A nanobody against an MTH1187 family thiamine-binding protein

The target is an MTH1187 family thiamine-binding protein from the TACK group, possibly one domain of it: MTVVADLSIMPVGEGTSLSKYVKRAVEELKRFGLKVDVGAMSTSVEAETTEEIFKAFEKAKEALFEMGAKRVYMVIKIDERRDKPISIESKKSAVLK
The starting binder is a nanobody, with residues numbered sequentially along the chain: EVQLVESGGGLVQPGGSLRLSCAASGRIGRIEAMGWYRQAPGKGRELVAGIFVVGDVTGYADSVKGRFTISRDNAKNTLYLQMNSLRPEDTAVYYCAFHIDEPTDDDIVSYDYWGQGTLVTVSS

Here is the predicted structure of the unmutated complex.
Amino acid sequence: MTVVADLSIMPVGEGTSLSKYVKRAVEELKRFGLKVDVGAMSTSVEAETTEEIFKAFEKAKEALFEMGAKRVYMVIKIDERRDKPISIESKKSAVLK
Amino acid sequence: EVQLVESGGGLVQPGGSLRLSCAASGRIGRIEAMGWYRQAPGKGRELVAGIFVVGDVTGYADSVKGRFTISRDNAKNTLYLQMNSLRPEDTAVYYCAFHIDEPTDDDIVSYDYWGQGTLVTVSS
Repeated sequence: MTVVADLSIMPVGEGTSLSKYVKRAVEELKRFGLKVDVGAMSTSVEAETTEEIFKAFEKAKEALFEMGAKRVYMVIKIDERRDKPISIESKKSAVLK
Repeated sequence: EVQLVESGGGLVQPGGSLRLSCAASGRIGRIEAMGWYRQAPGKGRELVAGIFVVGDVTGYADSVKGRFTISRDNAKNTLYLQMNSLRPEDTAVYYCAFHIDEPTDDDIVSYDYWGQGTLVTVSS
């Protein structure tokens, strides 16, 4: 893959279940057809282009508003490499070694 | 390598309070987020509370809202969970997790580090 990205997303405010919103965001990313890896505080995804990433993350954000969120907080990190293939697994291996 | 050590667990009566701490040590990259998970006997691990460093944004599971407070010290190496009005269903092993950007020779990798867990038992 060319792109690996990391999404940290949650609703902000009273009366909302954090886990339900995070699960819905992950479901939207999977529906978009991206390979995902759900971590402790974020979800990693692989894609061919950053356009796919932005579309998927926009859908995840909108799903949280549809569930009743009034404020959604997102942190997005994107790594695009055109000098070699990357994957979630190759990046994890680099840290573990 | 980053090491996380939880402390503050123990036995407490219903209605009581505990304060959990999670200290990070080692060569620490950029901390992006921190959180507390718990795992009750026979159940999966669930997210209890989280904090994102940018904006100092916090979130809580519905089951603990109003009773638990997540915080961190200004040095960003220690995470806390103040647990009030404890109930028997809060009984679990509590784990902290740090989401950290780690530079490598050829990359910057977002990676999760986990503590070994601290047992909280709420019982009469």

Every structure, contact and ranking described here was computed by a prediction model; no binding has been measured.

1. The first design carried D112N. Asp112, in the binder's CDR3, lay against Gly39 and Ala40 of the target, and its side chain hydrogen-bonded to the backbone of Ala40. The change was predicted to be harmless, neither gain nor loss, so the starting binder remained the incumbent. Asn112 kept both neighbors and hydrogen-bonded instead to the backbone of Met41 and to Ser42. An uncharged polar group probably serves about as well here as a charged one.

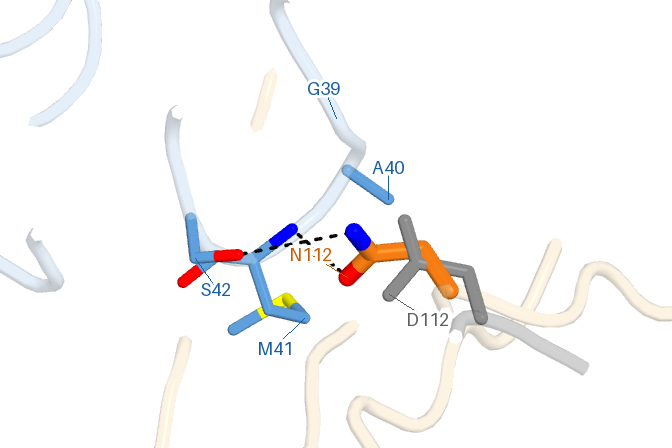
D112N, with the old side chain in gray, the new one in orange and target residues Gly39, Ala40, Met41 and Ser42 in blue. Only one of the repeated predictions is pictured each time, with dashes for its possible hydrogen bonds; the text counts only contacts that most of the models share.

2. The next design combined H99L + D107E, both in CDR3. His99 hydrogen-bonded to the target's Asp6 and Ser42 and rested on Met41; Asp107 formed a salt bridge with Lys91, though near the like-charged Asp79. The pair was predicted to bind better and became the incumbent. Leu99 kept only Met41, while Glu107 paired with Arg81 and reached Lys91 and Ala94. Glu107's longer acidic side chain may have helped in this basic patch, but the two changes were not separated.

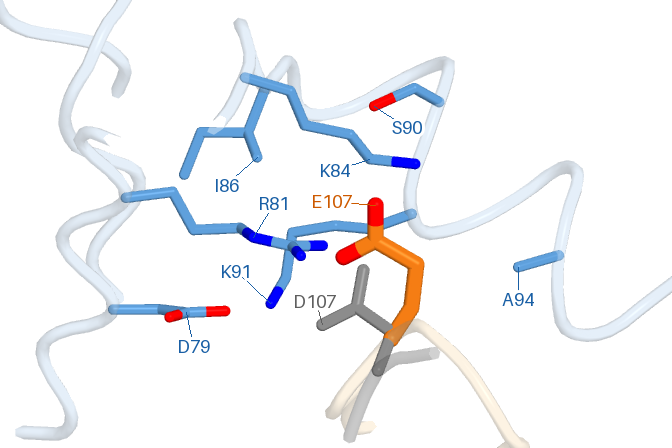
D107E, near target residues Asp79, Arg81, Lys84, Ile86, Ser90, Lys91 and Ala94.

3. This design carried V54R + V109K. Val54, in CDR2, met the target through a backbone hydrogen bond to Tyr73; Val109, in CDR3, lay on Lys91 and Val95. The pair was expected to reduce affinity, and the incumbent stayed. Arg54 kept the backbone bond but added nothing, and Lys109 lost Val95. Binder Glu32 also lost its contacts with Lys77. Placing a positive charge beside Lys91 was probably unfavorable, though Arg54 may share the blame.

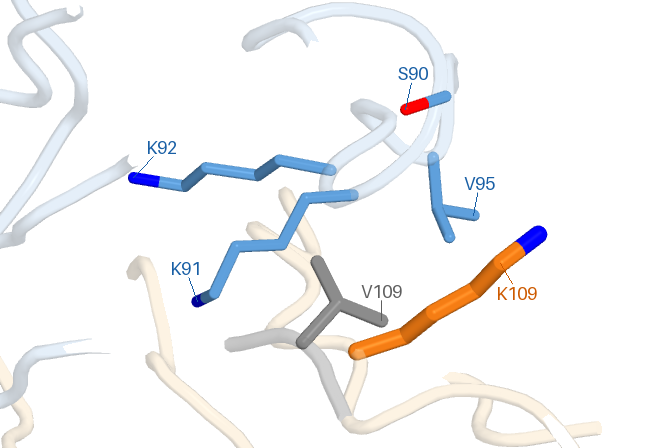
V109K, near target residues Ser90, Lys91, Lys92 and Val95.

4. V57Y + D112Y came next. Val57, in CDR2, sat against Met10 and Tyr73 of the target; Asp112 held Gly39 and Ala40 as before. The design underperformed the incumbent in silico and was set aside. Yet both tyrosines gained contacts: Tyr57 reached Val12 and the backbone of Pro11, and Tyr112 reached Met41 and Ser42. Elsewhere, binder Phe52 lost Tyr73 and Thr104 lost Val95. The contacts do not clearly explain the predicted loss; two much larger side chains may simply have fitted poorly.

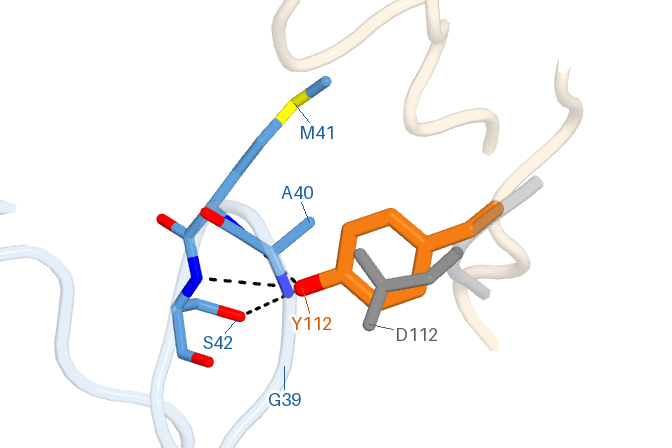
D112Y, near target residues Gly39, Ala40, Met41 and Ser42.

5. This design joined G55L + S110G. Gly55, in CDR2, made only marginal contact with the target's Tyr73, while Ser110, in CDR3, hydrogen-bonded to Lys77. The result was a predicted loss, and the incumbent was retained. Leu55 found no lasting partner on the target, and Gly110 kept only a slight touch on Lys77. Either the exposed greasy side chain or the missing hydrogen bond could be responsible; this design cannot tell them apart.

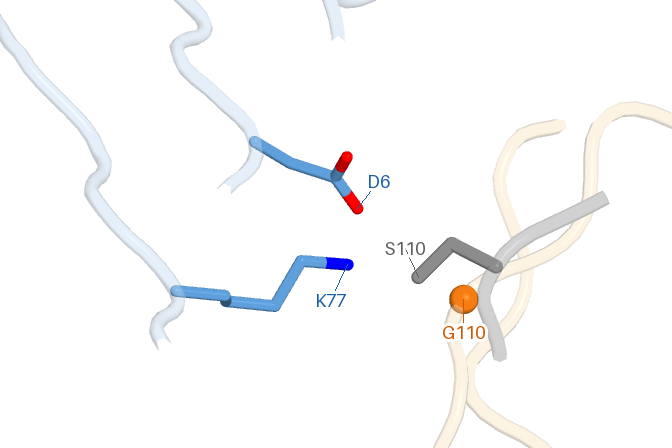
S110G, near target residues Asp6 and Lys77.

6. Three CDR2 changes were made together: V54M + V57I + T58I. Val54 offered its backbone to Tyr73, Val57 lay on Met10 and Tyr73, and Thr58 only grazed Met10. The predicted ranking was essentially level with the incumbent, which stayed. All three positions kept the same target contacts, and Glu107 gained a salt bridge with Lys91. The similar hydrophobic character of the new residues at 54 and 57 probably explains why so little changed.

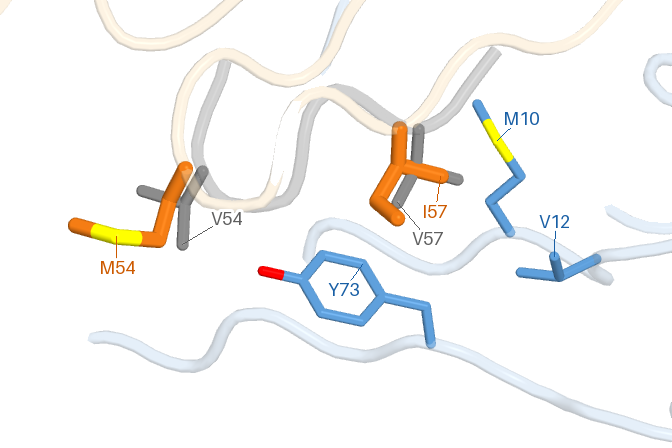
V57I and V54M, near target residues Met10, Val12 and Tyr73.

7. S110G was then made on its own, replacing the serine that hydrogen-bonded to the target's Lys77. It was predicted to be neutral, and the incumbent stayed. Gly110 kept only a faint contact with Lys77, while binder Glu107 gained a salt bridge with Lys91. The serine's hydrogen bond therefore seems dispensable in the model, which shifts suspicion for the loss with G55L + S110G toward Leu55, or toward the combination.

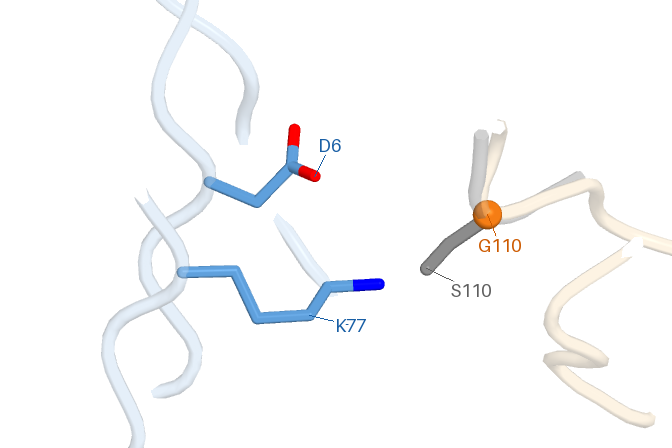
S110G made alone, near target residues Asp6 and Lys77.

8. The same serine was next replaced by histidine, S110H. Ser110 had its hydrogen bond to Lys77 on the target. The design was predicted to bind worse than the incumbent and was not carried forward. His110 lay against both Asp6 and Lys77 but no longer hydrogen-bonded to the lysine. Since glycine gave up that bond without a predicted penalty, the histidine's bulk is the likelier problem.

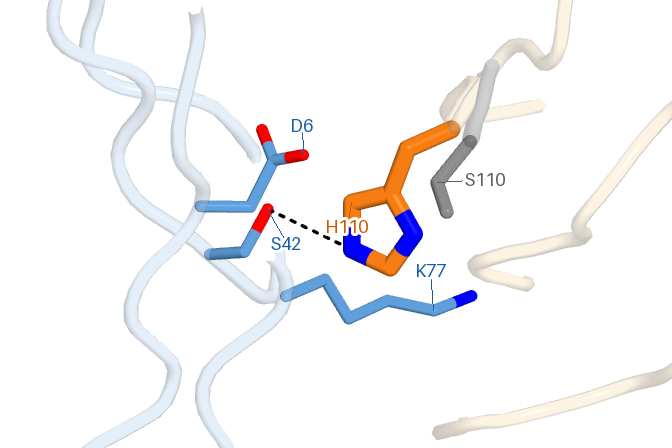
S110H, near target residues Asp6, Ser42 and Lys77.

9. A33G altered CDR1, where Ala33 rested on the target's Met41. The predicted effect was negligible, and the incumbent stayed. Gly33 only just reached Met41, but binder Phe52 now covered that methionine, Asp62 hydrogen-bonded to the backbone of Ser17, and Glu107 formed a salt bridge with Lys91. The small contact lost at position 33 may have been offset by these gains.

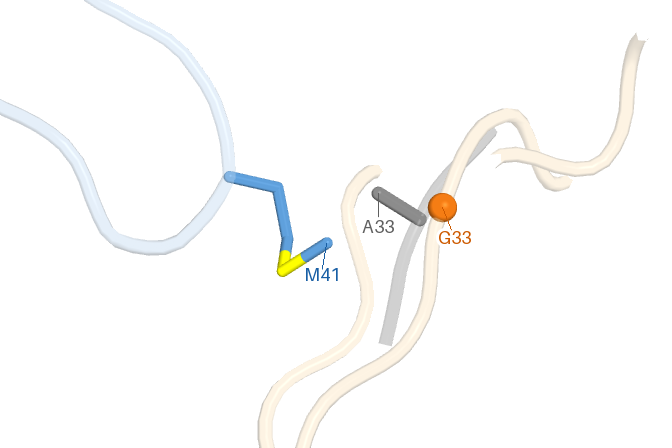
A33G, near target residue Met41.

10. D106K reversed a charge in CDR3. Asp106 formed salt bridges with the target's Arg81 and Lys84, and its backbone hydrogen-bonded to Arg81. The change was predicted to be harmful, leaving the incumbent in place. Lys106 kept only a slight contact with Arg81; nearby, Glu102 lost Val95 and Thr104 lost Ala94. Repulsion between the new lysine and two basic target residues is the probable reason.

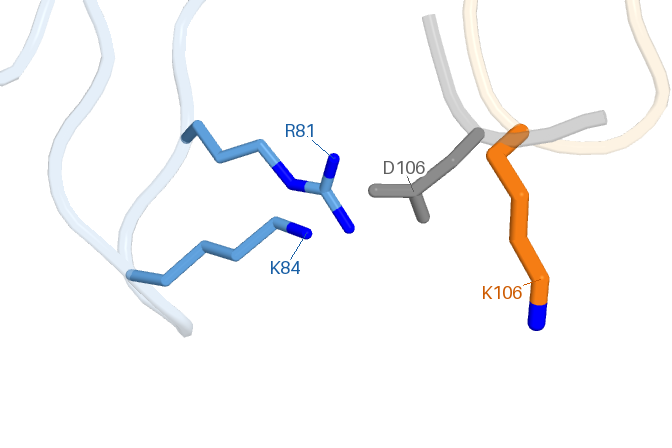
D106K, near target residues Arg81 and Lys84.

11. This design carried M34D + E107R. Met34, in CDR1, made marginal contact with the target's Met41; Glu107 paired with Arg81 and lay on Lys91 and Ala94. The pair was predicted to bind worse, and the incumbent stayed. Asp34 still only brushed Met41. Arg107 reached Val4, Asp79, Lys91 and the backbone of Ser87, but binder Asp106 lost its salt bridge with Arg81. Adding positive charge to a basic patch may have hurt, although the effect of Asp34 cannot be excluded.

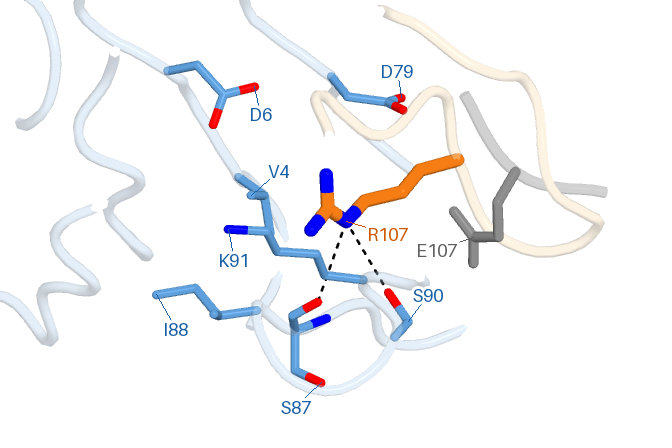
E107R, near target residues Val4, Asp6, Asp79, Ser87, Ile88, Ser90 and Lys91.

12. L99H + Y111K followed, both in CDR3. Leu99 rested on the target's Met41, and Tyr111 covered Lys92 and Val95. The pair was expected to reduce affinity and was dropped in favor of the incumbent. His99 kept Met41 and hydrogen-bonded to Ser42, whereas Lys111 kept Val95 but lost Lys92. Binder Glu32 also lost its salt bridge with Lys77. Lysine near Lys92 brings like charges together, a plausible cause, but histidine's share is unknown.

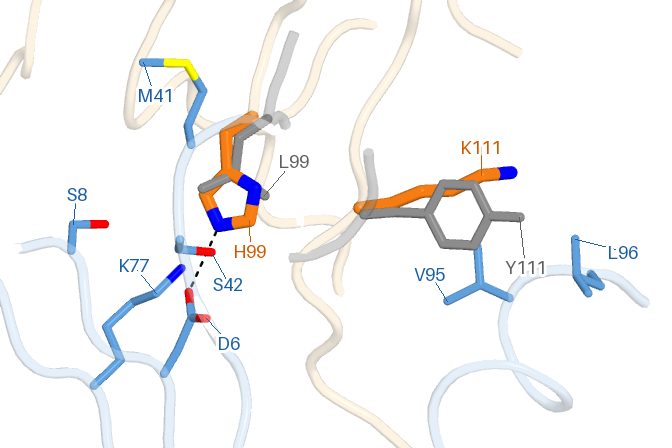
L99H and Y111K, near target residues Asp6, Ser8, Met41, Ser42, Lys77, Val95 and Leu96.

13. G59D changed a CDR2 glycine that lightly touched the target's Met10 and Leu18. The design underperformed the incumbent in silico, and the incumbent stayed. Asp59 lay more fully against Leu18, and Glu107 gained a salt bridge with Lys91, so contacts alone do not account for the result. A charged group against a hydrophobic leucine is probably a poor match.

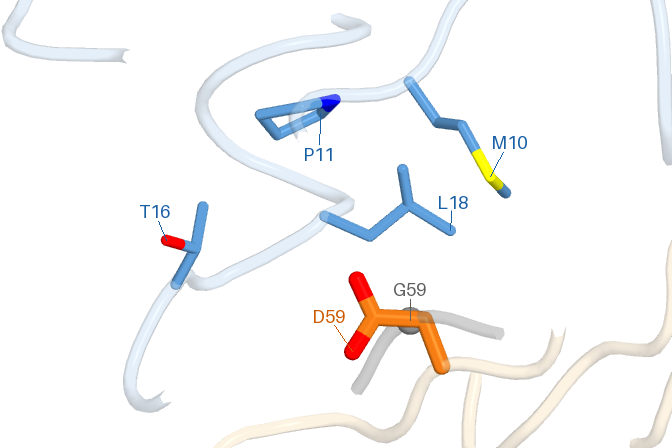
G59D, near target residues Met10, Pro11, Thr16 and Leu18.

14. F52M replaced an aromatic residue in CDR2. Phe52 lay against Ser8, Met10 and Tyr73 of the target. The change was expected to enhance affinity, and this design became the incumbent. Met52 held all three neighbors and added Ile9. A hydrophobic side chain without a bulky ring probably fits this largely nonpolar surface more closely.

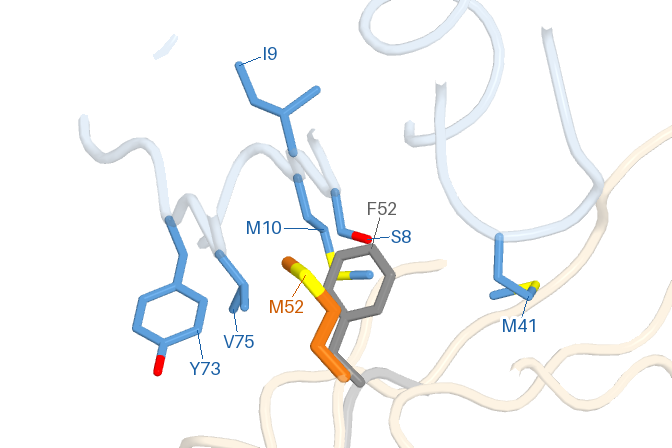
F52M, near target residues Ser8, Ile9, Met10, Met41, Tyr73 and Val75.

15. This design combined M52I + E107L. Met52 lay on Ser8, Ile9, Met10 and Tyr73 of the target; Glu107 paired with Arg81 and touched Lys91 and Ala94. Predicted binding was about equal to the incumbent's, so the incumbent stayed. Ile52 exchanged Ile9 for Val75. Leu107 reached Val4, Asp79, Ile86 and Lys91, while salt bridges to Arg81 from both 107 and 106 disappeared. New hydrophobic contacts may have balanced the lost charge pairing.

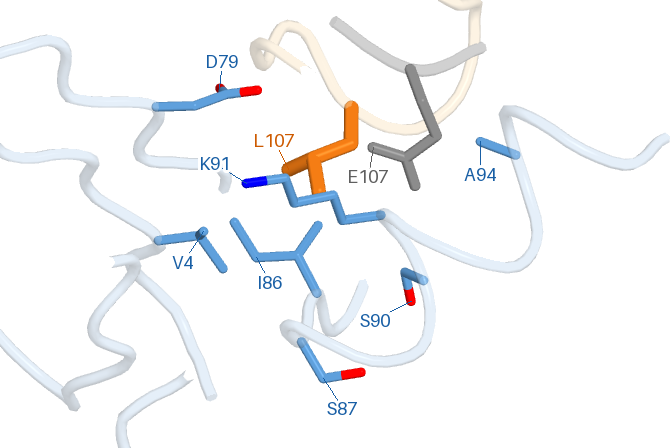
E107L, near target residues Val4, Asp79, Ile86, Ser87, Ser90, Lys91 and Ala94.

16. The next design carried V54P + I108L + D112N. Val54 and Ile108 used backbone hydrogen bonds to the target's Tyr73 and Lys91, respectively, while Asp112 held Gly39 and Ala40. The trio outperformed the incumbent in silico and replaced it. Pro54 and Leu108 kept their backbone bonds, and Pro54 also covered Val75. Asn112 bonded to Ser42 and the backbone of Met41, and Met52 extended to Met74 and Val75. Added hydrophobic contact around Val75 may have helped, but the credit cannot be divided.

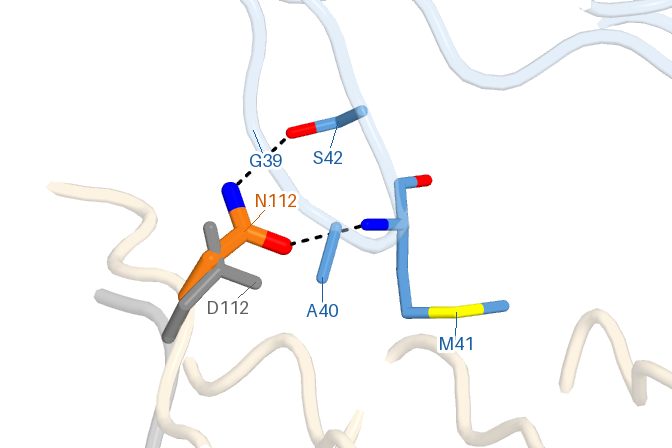
D112N, near target residues Gly39, Ala40, Met41 and Ser42.

That last design was the best overall, predicted to bind far better than the starting binder, with a confidently modelled interface. It carries F52M, V54P, H99L, D107E, I108L and D112N: EVQLVESGGGLVQPGGSLRLSCAASGRIGRIEAMGWYRQAPGKGRELVAGIMVPGDVTGYADSVKGRFTISRDNAKNTLYLQMNSLRPEDTAVYYCAFLIDEPTDDELVSYNYWGQGTLVTVSS

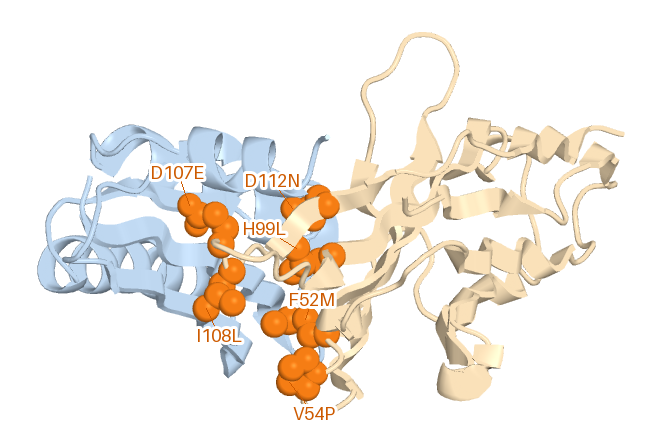
The whole final complex, with the target in pale blue, the binder in pale orange and the side chains that differ from the start as orange spheres.

What this target favors in a binder

The predictions favor a hydrophobic CDR2 against Ser8, Ile9, Met10, Tyr73 and Val75. Methionine at 52 is the clearest gain, since it was tested alone. Valine or isoleucine suits 57, and proline at 54 belonged to a favorable trio. Glycine is the safer choice at 59, where aspartate alone was predicted to be harmful, and probably at 55.

In CDR3, the basic patch of Arg81, Lys84 and Lys91 calls for acidic partners. Aspartate at 106 has the firmest support, because lysine there was predicted to be harmful on its own. Glutamate suits 107, although leucine was tolerated alongside M52I. Lysine at 109 or 111, and arginine at 107, appeared only in pairs predicted to bind worse, so caution is advisable rather than a firm rule.

Position 110 should stay small: serine and glycine ranked alike, while histidine was predicted to bind worse. Position 112 favors a compact polar residue, aspartate or asparagine, near Ala40, Met41 and Ser42; tyrosine there was part of a losing pair. Leucine at 99 came with a predicted gain, but never alone. Overall, the predictions favor matching charge and size to each patch over simply adding contacts.